Q: The target is a DUF4240 domain-containing protein from unclassified Candidatus Omnitrophota: MNEQEFWAYCDELRKYPGNYADGDRLPREIVIQMGELLLQKRVSPRAQTTIMMTLAHQWRSKEALKYLKAYNQMQDDEGMRIFTQFAIEECRW

The starting binder is a nanobody, numbered sequentially along its chain: QVQLQESGGGLVQAGGSLRLSCAASGSIRSAYFYGWYRQAPGKQRELVAAINSRGSPAYANSVKGRFTISRDNAANTVYLQMNSLKPEDTAVYYCNVIRFISIIIVDDYWGQGTQVTVSS

In silico complex, binder last:
């Protein structure tokens, strides 16, 4: 998955916002593809933030948590480190 | 659909205190992230303090021990208590709220900003 495909996937989901409840999960393979894209850091800051928040909402997902922790180890920006730590905390819940 | 209204800015002497408020219209009770950012002239906007939906705060190193973020869920409001203010705290302060609408749809809301000026 590249950034353009990521945004296309987001746009497809936006067509049907009423079909998803809090705690609904993305397919495991989509979580993995988003996580791999996040770690490449070639994507725009907006895409990075959106992927992190999406992974944080995959509550108790071992895959999502793994990617968020790996991304956090790459951070040297104070604001982004705080934001990523909040994402990790949300994901564990 | 959510509007943020900041208040509490102003002019204060160094060593003084101010309390910023960010009142939200609309439903942000379960918001993922509540943040205060600031931007001084000629500088990039920087995160100052944040608080999550569970009430866990975090602070930039430059403000630790001087600033306190808090929230009042009943009032739908986030506060920033700023003590021991320094001239380098002079900036426009912005409130930011991030919440999920659905599984992937994320809303990002910003206030208009409130000026804080700390004189020597």

A: All structures here are computed rather than measured, so read every binding effect as a prediction.

Q: Would F100->V with S102->R, both in CDR3, make the binder better?

A: Probably not; predicted binding looks unchanged. The smaller valine still rests against target M53 and H57. Binder S102 only grazes target P17, whereas arginine hydrogen-bonds to its backbone and lies against both P17 and Y20. The added contacts bring no net gain, so the starting design remains the parent sequence, the one each trial builds on.

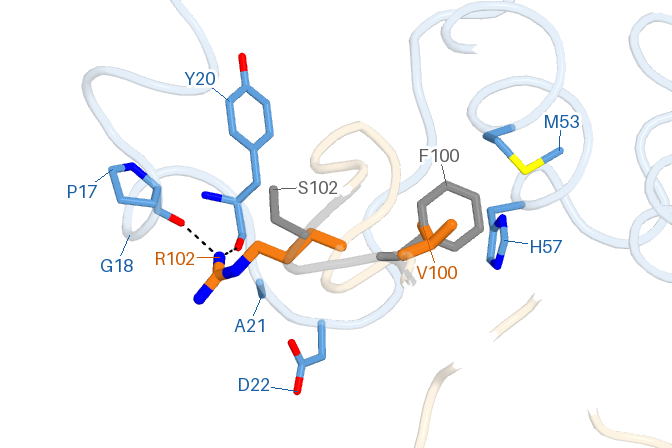
F100->V and S102->R near target P17, Y20, M53 and H57, with old side chains gray, new ones orange and target residues blue. The close-ups each come from a single predicted structure, whose polar contacts are dashed; the description keeps to bonds found in a majority of the models.

Q: Should the variant with F33->G in CDR1 and S56->D in CDR2 bind worse than the parent sequence?

A: Yes, it is predicted to be far worse. Glycine removes the ring that meets target F83 and F86, and aspartate puts a negative charge where serine skims target F86 and E89. Either could hurt, but the variant cannot be placed reliably on the target, so its contacts are unknown.

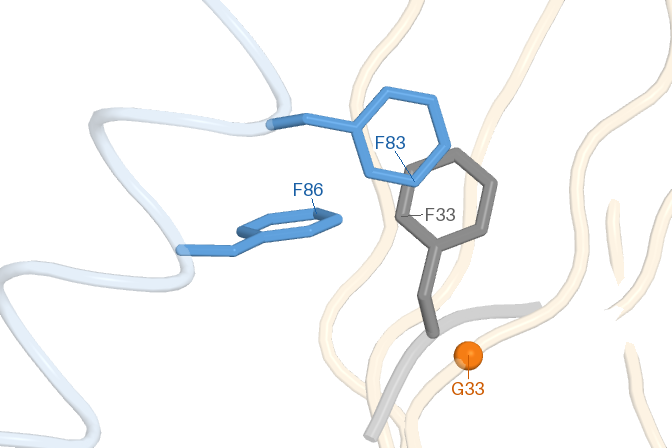
F33->G beside target F83 and F86.

Q: True or false: Y32->P in CDR1 with R54->Y in CDR2 strengthens binding.

A: False; modelled binding gets weaker. Binder Y32 nestles among target M53, A56, F83, F86, A87 and E90 and hydrogen-bonds to the A87 backbone, while proline makes no lasting contact. Tyrosine at 54 still touches target W93 but gives up arginine's salt bridge to E90. Both losses plausibly contribute.

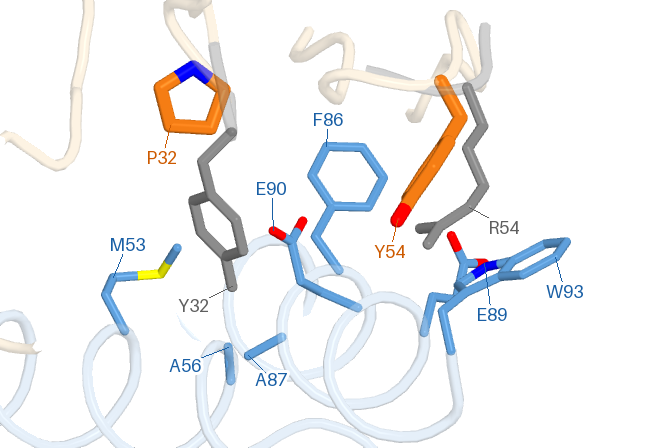
Y32->P and R54->Y with target M53, F86, E90 and W93.

Q: Y32->E with A50->N in CDR2: keep or toss, binding-wise?

A: Toss; predicted binding worsens sharply, and no dependable bound arrangement emerges. Glutamate would bring a negative charge into a largely hydrophobic site next to target E90. Asparagine would put a larger, polar group where alanine meets target F86. Their effects cannot be separated here.

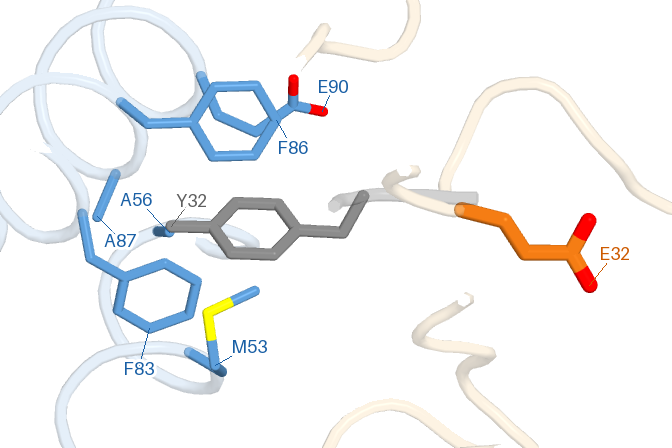
Y32->E among target M53, F83, F86 and E90.

Q: Is N52->L with S56->N, both in CDR2, an upgrade over the parent sequence?

A: No, it's a large predicted downgrade. Binder N52 leans on target F86 and hydrogen-bonds to E89, a bond leucine's side chain cannot make, while binder S56 hardly reaches either. That makes position 52 the likelier cause, though there is no trustworthy model of this complex to confirm it.

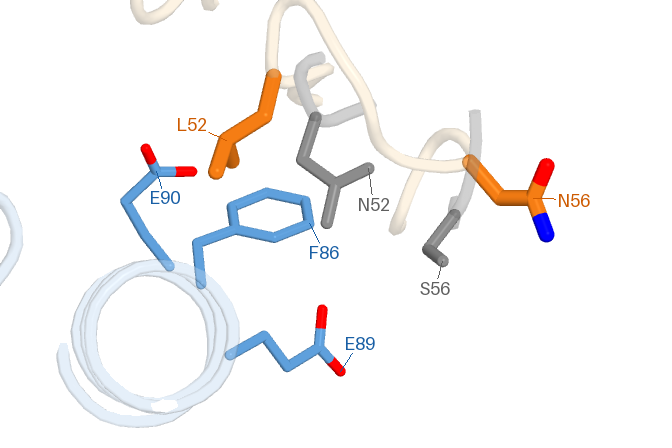
N52->L and S56->N near target F86, E89 and E90.

Q: Would F33->Q alone make the binder better?

A: Probably not; the prediction looks worse. Glutamine still reaches target F83 and F86, but a polar amide is presumably a poorer partner for those rings than phenylalanine. Farther off, binder I98 loses target M53 and binder I103 loses target Y20.

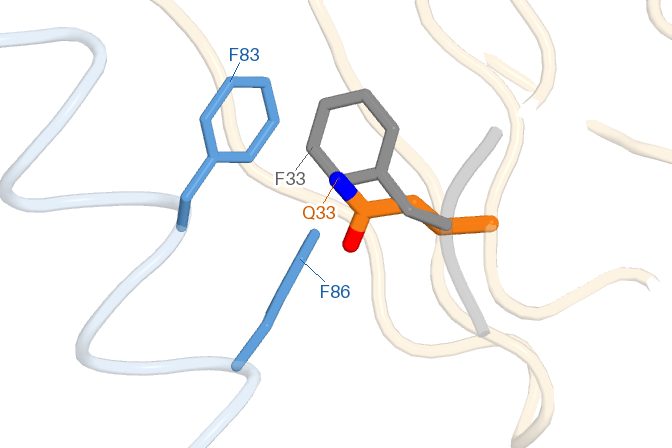
F33->Q beside target F83 and F86.

Q: Should we expect R54->W with A58->V, both in CDR2, to bind worse than the parent sequence?

A: Yes, the computed result is much worse. Tryptophan cannot reproduce the salt bridge to target E90, and valine may crowd the spot where alanine fits against target I82 and F86. Both explanations are tentative, because the variant has no convincing placement on the target.

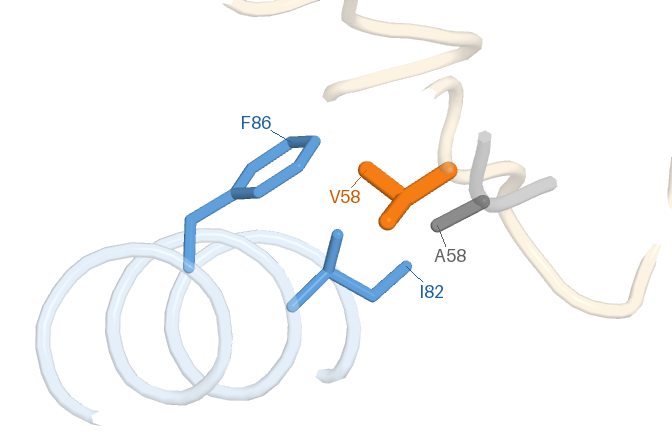
A58->V next to target I82 and F86.

Q: True or false: N52->F strengthens binding.

A: False; binding is predicted to weaken. The ring meets target F83 and F86, but the hydrogen bond to E89 goes, and binder Y32 loses its hold on target F83 and A87. The extra bulk may be displacing that tyrosine. New CDR3 contacts, including a salt bridge from binder D107 to target R14, do not compensate.

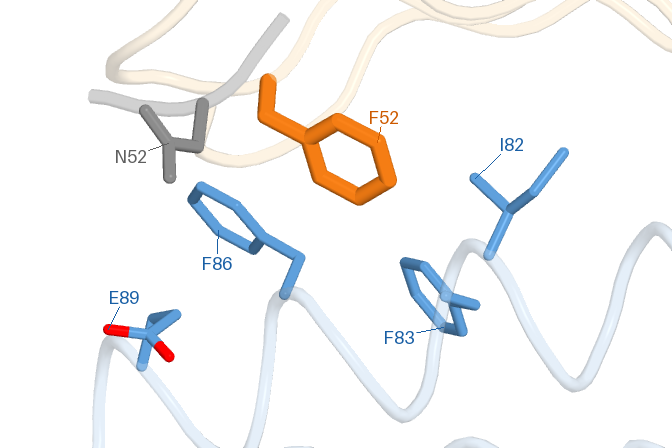
N52->F with target I82, F83, F86 and E89.

Q: S56->G: keep or toss?

A: Either; modelled binding is about the same. Serine only brushes target F86 and E89, and glycine still brushes F86, so this side chain seems to contribute little. The parent sequence keeps its serine.

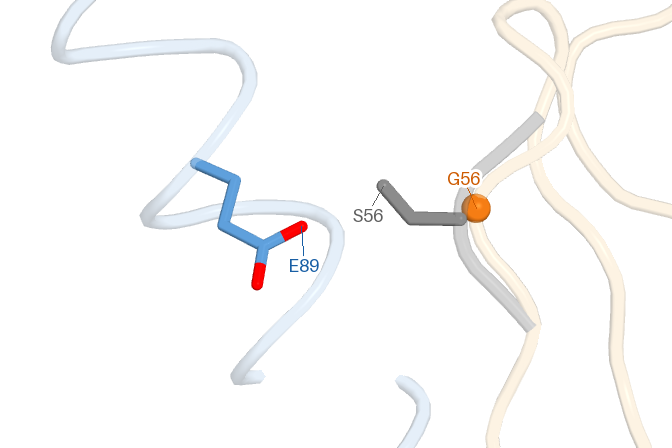
S56->G near target E89.

Q: Is I105->L in CDR3 an upgrade for binding?

A: No, it's predicted to be a sideways move. Both residues lie against target R14, which apparently accepts either branching pattern in a hydrophobic side chain of this size. The mutation is not carried forward.

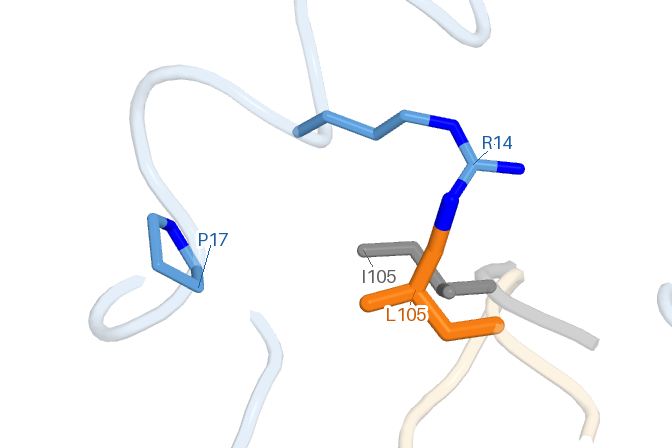
I105->L beside target R14 and P17.

Q: Would Y32->K make the binder better?

A: Probably not; computed binding looks worse. Lysine gains a salt bridge to target E90 but forfeits tyrosine's broad packing and its bond to the A87 backbone. Binder F33 picks up target M53, and binder Y37 and L47 pick up target F83. Even with that help, a charge pair seems a poor substitute for a ring filling this site.

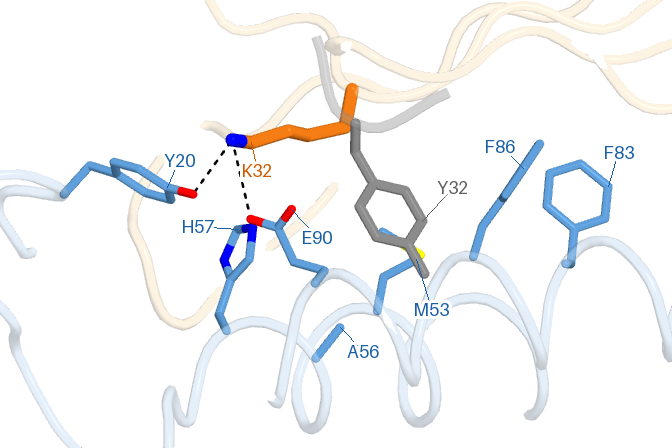
Y32->K among target M53, F83, F86 and E90.

Q: Should Y59->M in CDR2 with F100->P bind worse than the parent sequence?

A: Yes, weaker binding is expected. Binder position 59 is marginal either way, just grazing target I82. Proline at 100, however, loses target M53 and H57, and binder Y32 loses target F83, F86 and the A87 hydrogen bond. Proline's restricted backbone may distort CDR3, although this trial does not isolate it.

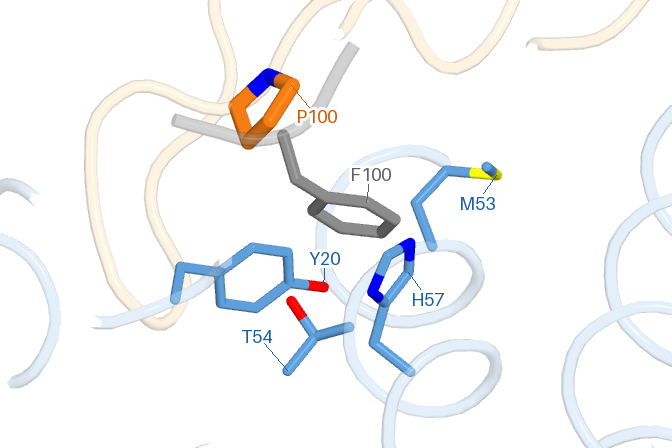
F100->P near target Y20, M53, T54 and H57.

Q: True or false: F100->D strengthens binding.

A: False; predicted binding is essentially unchanged. Aspartate keeps the contacts with target M53 and H57 and adds a hydrogen bond to H57. Together with the valine variant, this suggests that binder position 100 does not need a ring. The parent sequence retains F100.

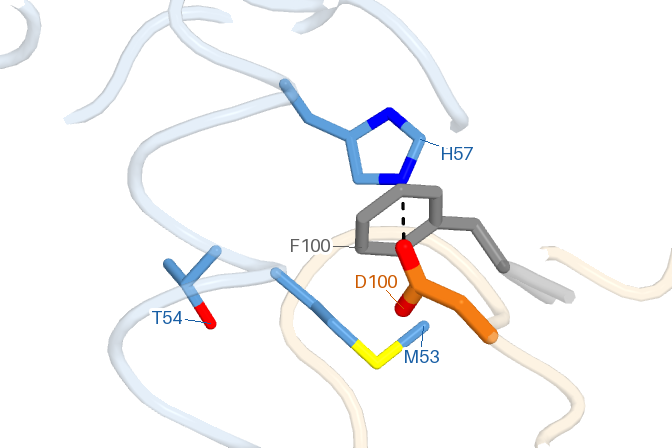
F100->D with target M53, T54 and H57.

Q: N52->D with I98->K in CDR3: keep or toss?

A: Toss; binding worsens in the prediction. Aspartate stays on target F86 but loses the hydrogen bond to E89, whose like charge may repel it. Lysine keeps isoleucine's contacts with target M53 and F83 and adds T49, but brings charge to a greasy patch. Binder Y32 again loses target F83, F86 and the A87 bond. Either mutation could be responsible.

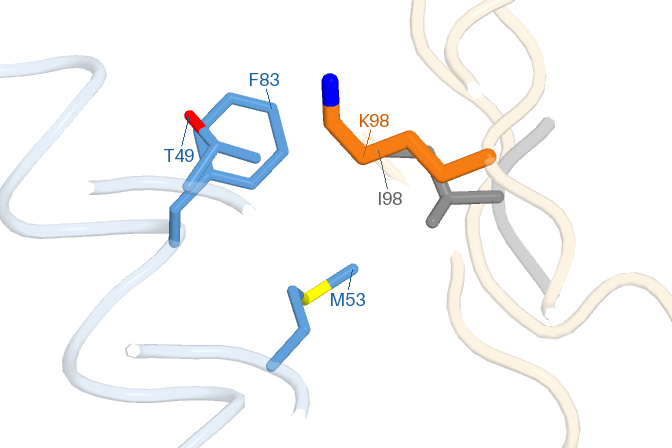
I98->K beside target T49, M53 and F83.

Q: Is I101->P in CDR3 an upgrade over the parent sequence?

A: Yes, it's a predicted upgrade, and it joins the parent sequence. The contacts do not explain why, as neither residue steadily touches the target. Binder I103 gains target T54, while binder N52 loses its bond to target E89 and binder I98 loses target M53. Proline might stiffen the loop in a useful shape, but that is conjecture.

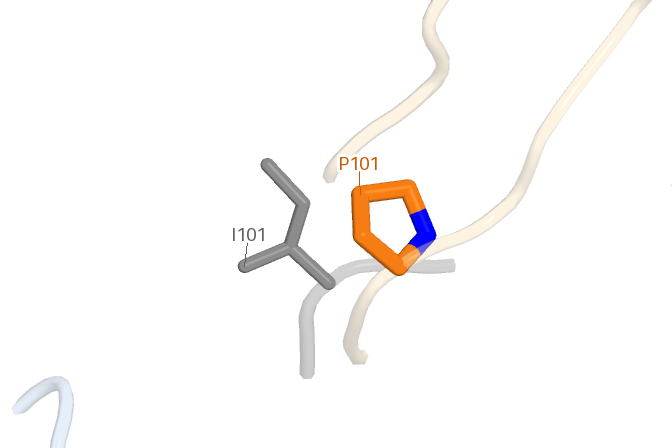
I101->P, with no target residue close enough to be drawn.

Q: Would Y32->F with F33->Q make this new parent sequence better?

A: Probably not; modelled binding looks worse. Phenylalanine at 32 keeps most of tyrosine's packing, but loses target H57 and the hydrogen bonds that tyrosine now makes to the F86 and A87 backbone. Glutamine at 33 holds target F86 but lets go of F83. Although binder N52 regains its bond to target E89, the pair is dropped. F33->Q is the likelier culprit, since it also hurts alone.

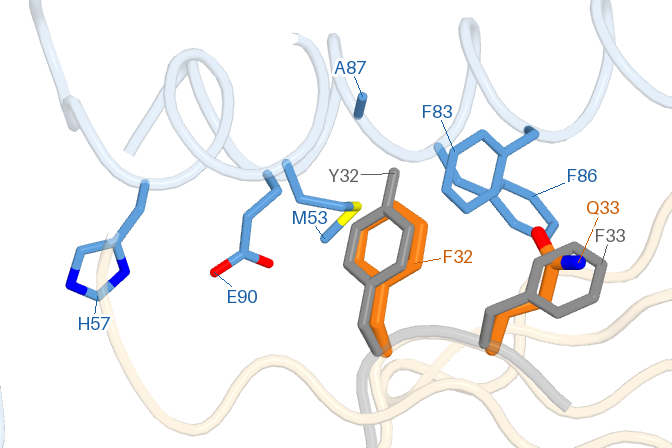
Y32->F and F33->Q among target M53, H57, F83, F86 and A87.

Q: Should Y32->F with I104->L in CDR3 bind worse than the parent sequence?

A: No, it is predicted to bind better, and both mutations are kept. Binder F32 again gives up the hydrogen bonds while staying against target M53, F83, F86, A87 and E90. Where isoleucine at 104 touches target C10 and L13, leucine also reaches F6, Y9, M34 and T54, and its backbone hydrogen-bonds to R14. Binder I105 also settles against target R14. A fuller fit in this mostly hydrophobic pocket may explain the gain, but neither mutation is tested alone.

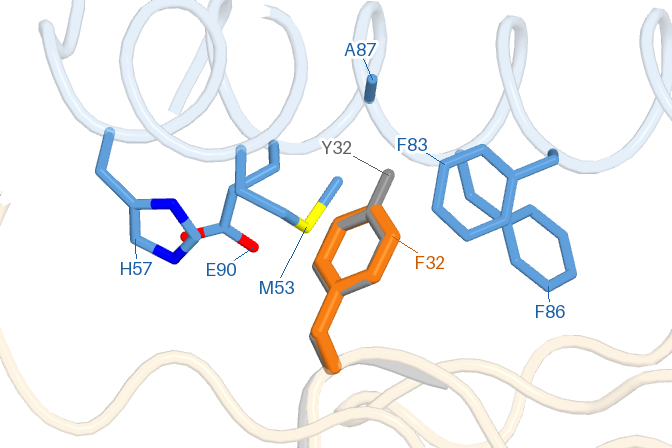
Y32->F with target M53, F83, F86, A87 and E90.

Q: Which design comes out best overall?

A: The one carrying Y32->F, I101->P and I104->L. It is predicted to bind far better than the starting design, with moderate confidence in the modelled interface. Its sequence is: QVQLQESGGGLVQAGGSLRLSCAASGSIRSAFFYGWYRQAPGKQRELVAAINSRGSPAYANSVKGRFTISRDNAANTVYLQMNSLKPEDTAVYYCNVIRFPSILIVDDYWGQGTQVTVSS

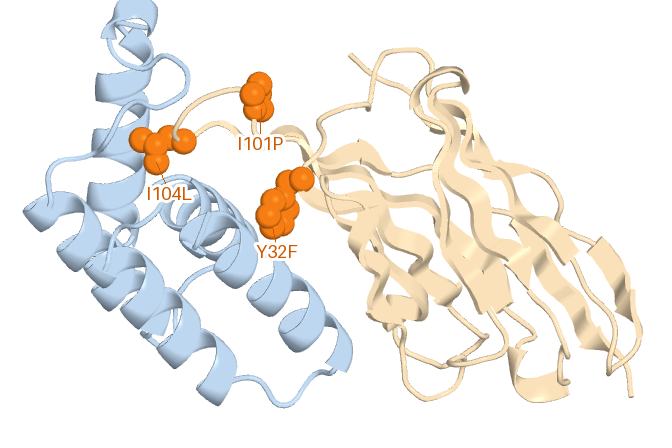
The final complex, with the target pale blue, the binder pale orange and the side chains from Y32->F, I101->P and I104->L as orange spheres.

Q: So what does this target want from a binder?

A: The predictions favor aromatic rings at binder positions 32 and 33, against the helical surface around target M53, F83 and F86. The hydroxyl at 32 appears dispensable. In CDR2 they favor keeping small alanines at 50 and 58, asparagine at 52 and arginine at 54, although of these only 52 is changed alone.

In CDR3, the favored design has proline at 101 and leucine at 104, which fills the pocket lined by target F6, Y9, C10, L13, M34 and T54. Hydrophobic binder residues I103, I105 and V106 make contacts alongside it. Binder positions 56, 100, 102 and 105 tolerate some change without benefit.

The predictions argue against charge or proline at 32, glutamine or glycine at 33, and bulky hydrophobic residues at 52. On the weaker evidence of paired mutations, they also disfavor aspartate at 52, lysine at 98 and proline at 100. An added salt bridge or hydrogen bond does not appear worth disturbing the aromatic packing on target F83 and F86.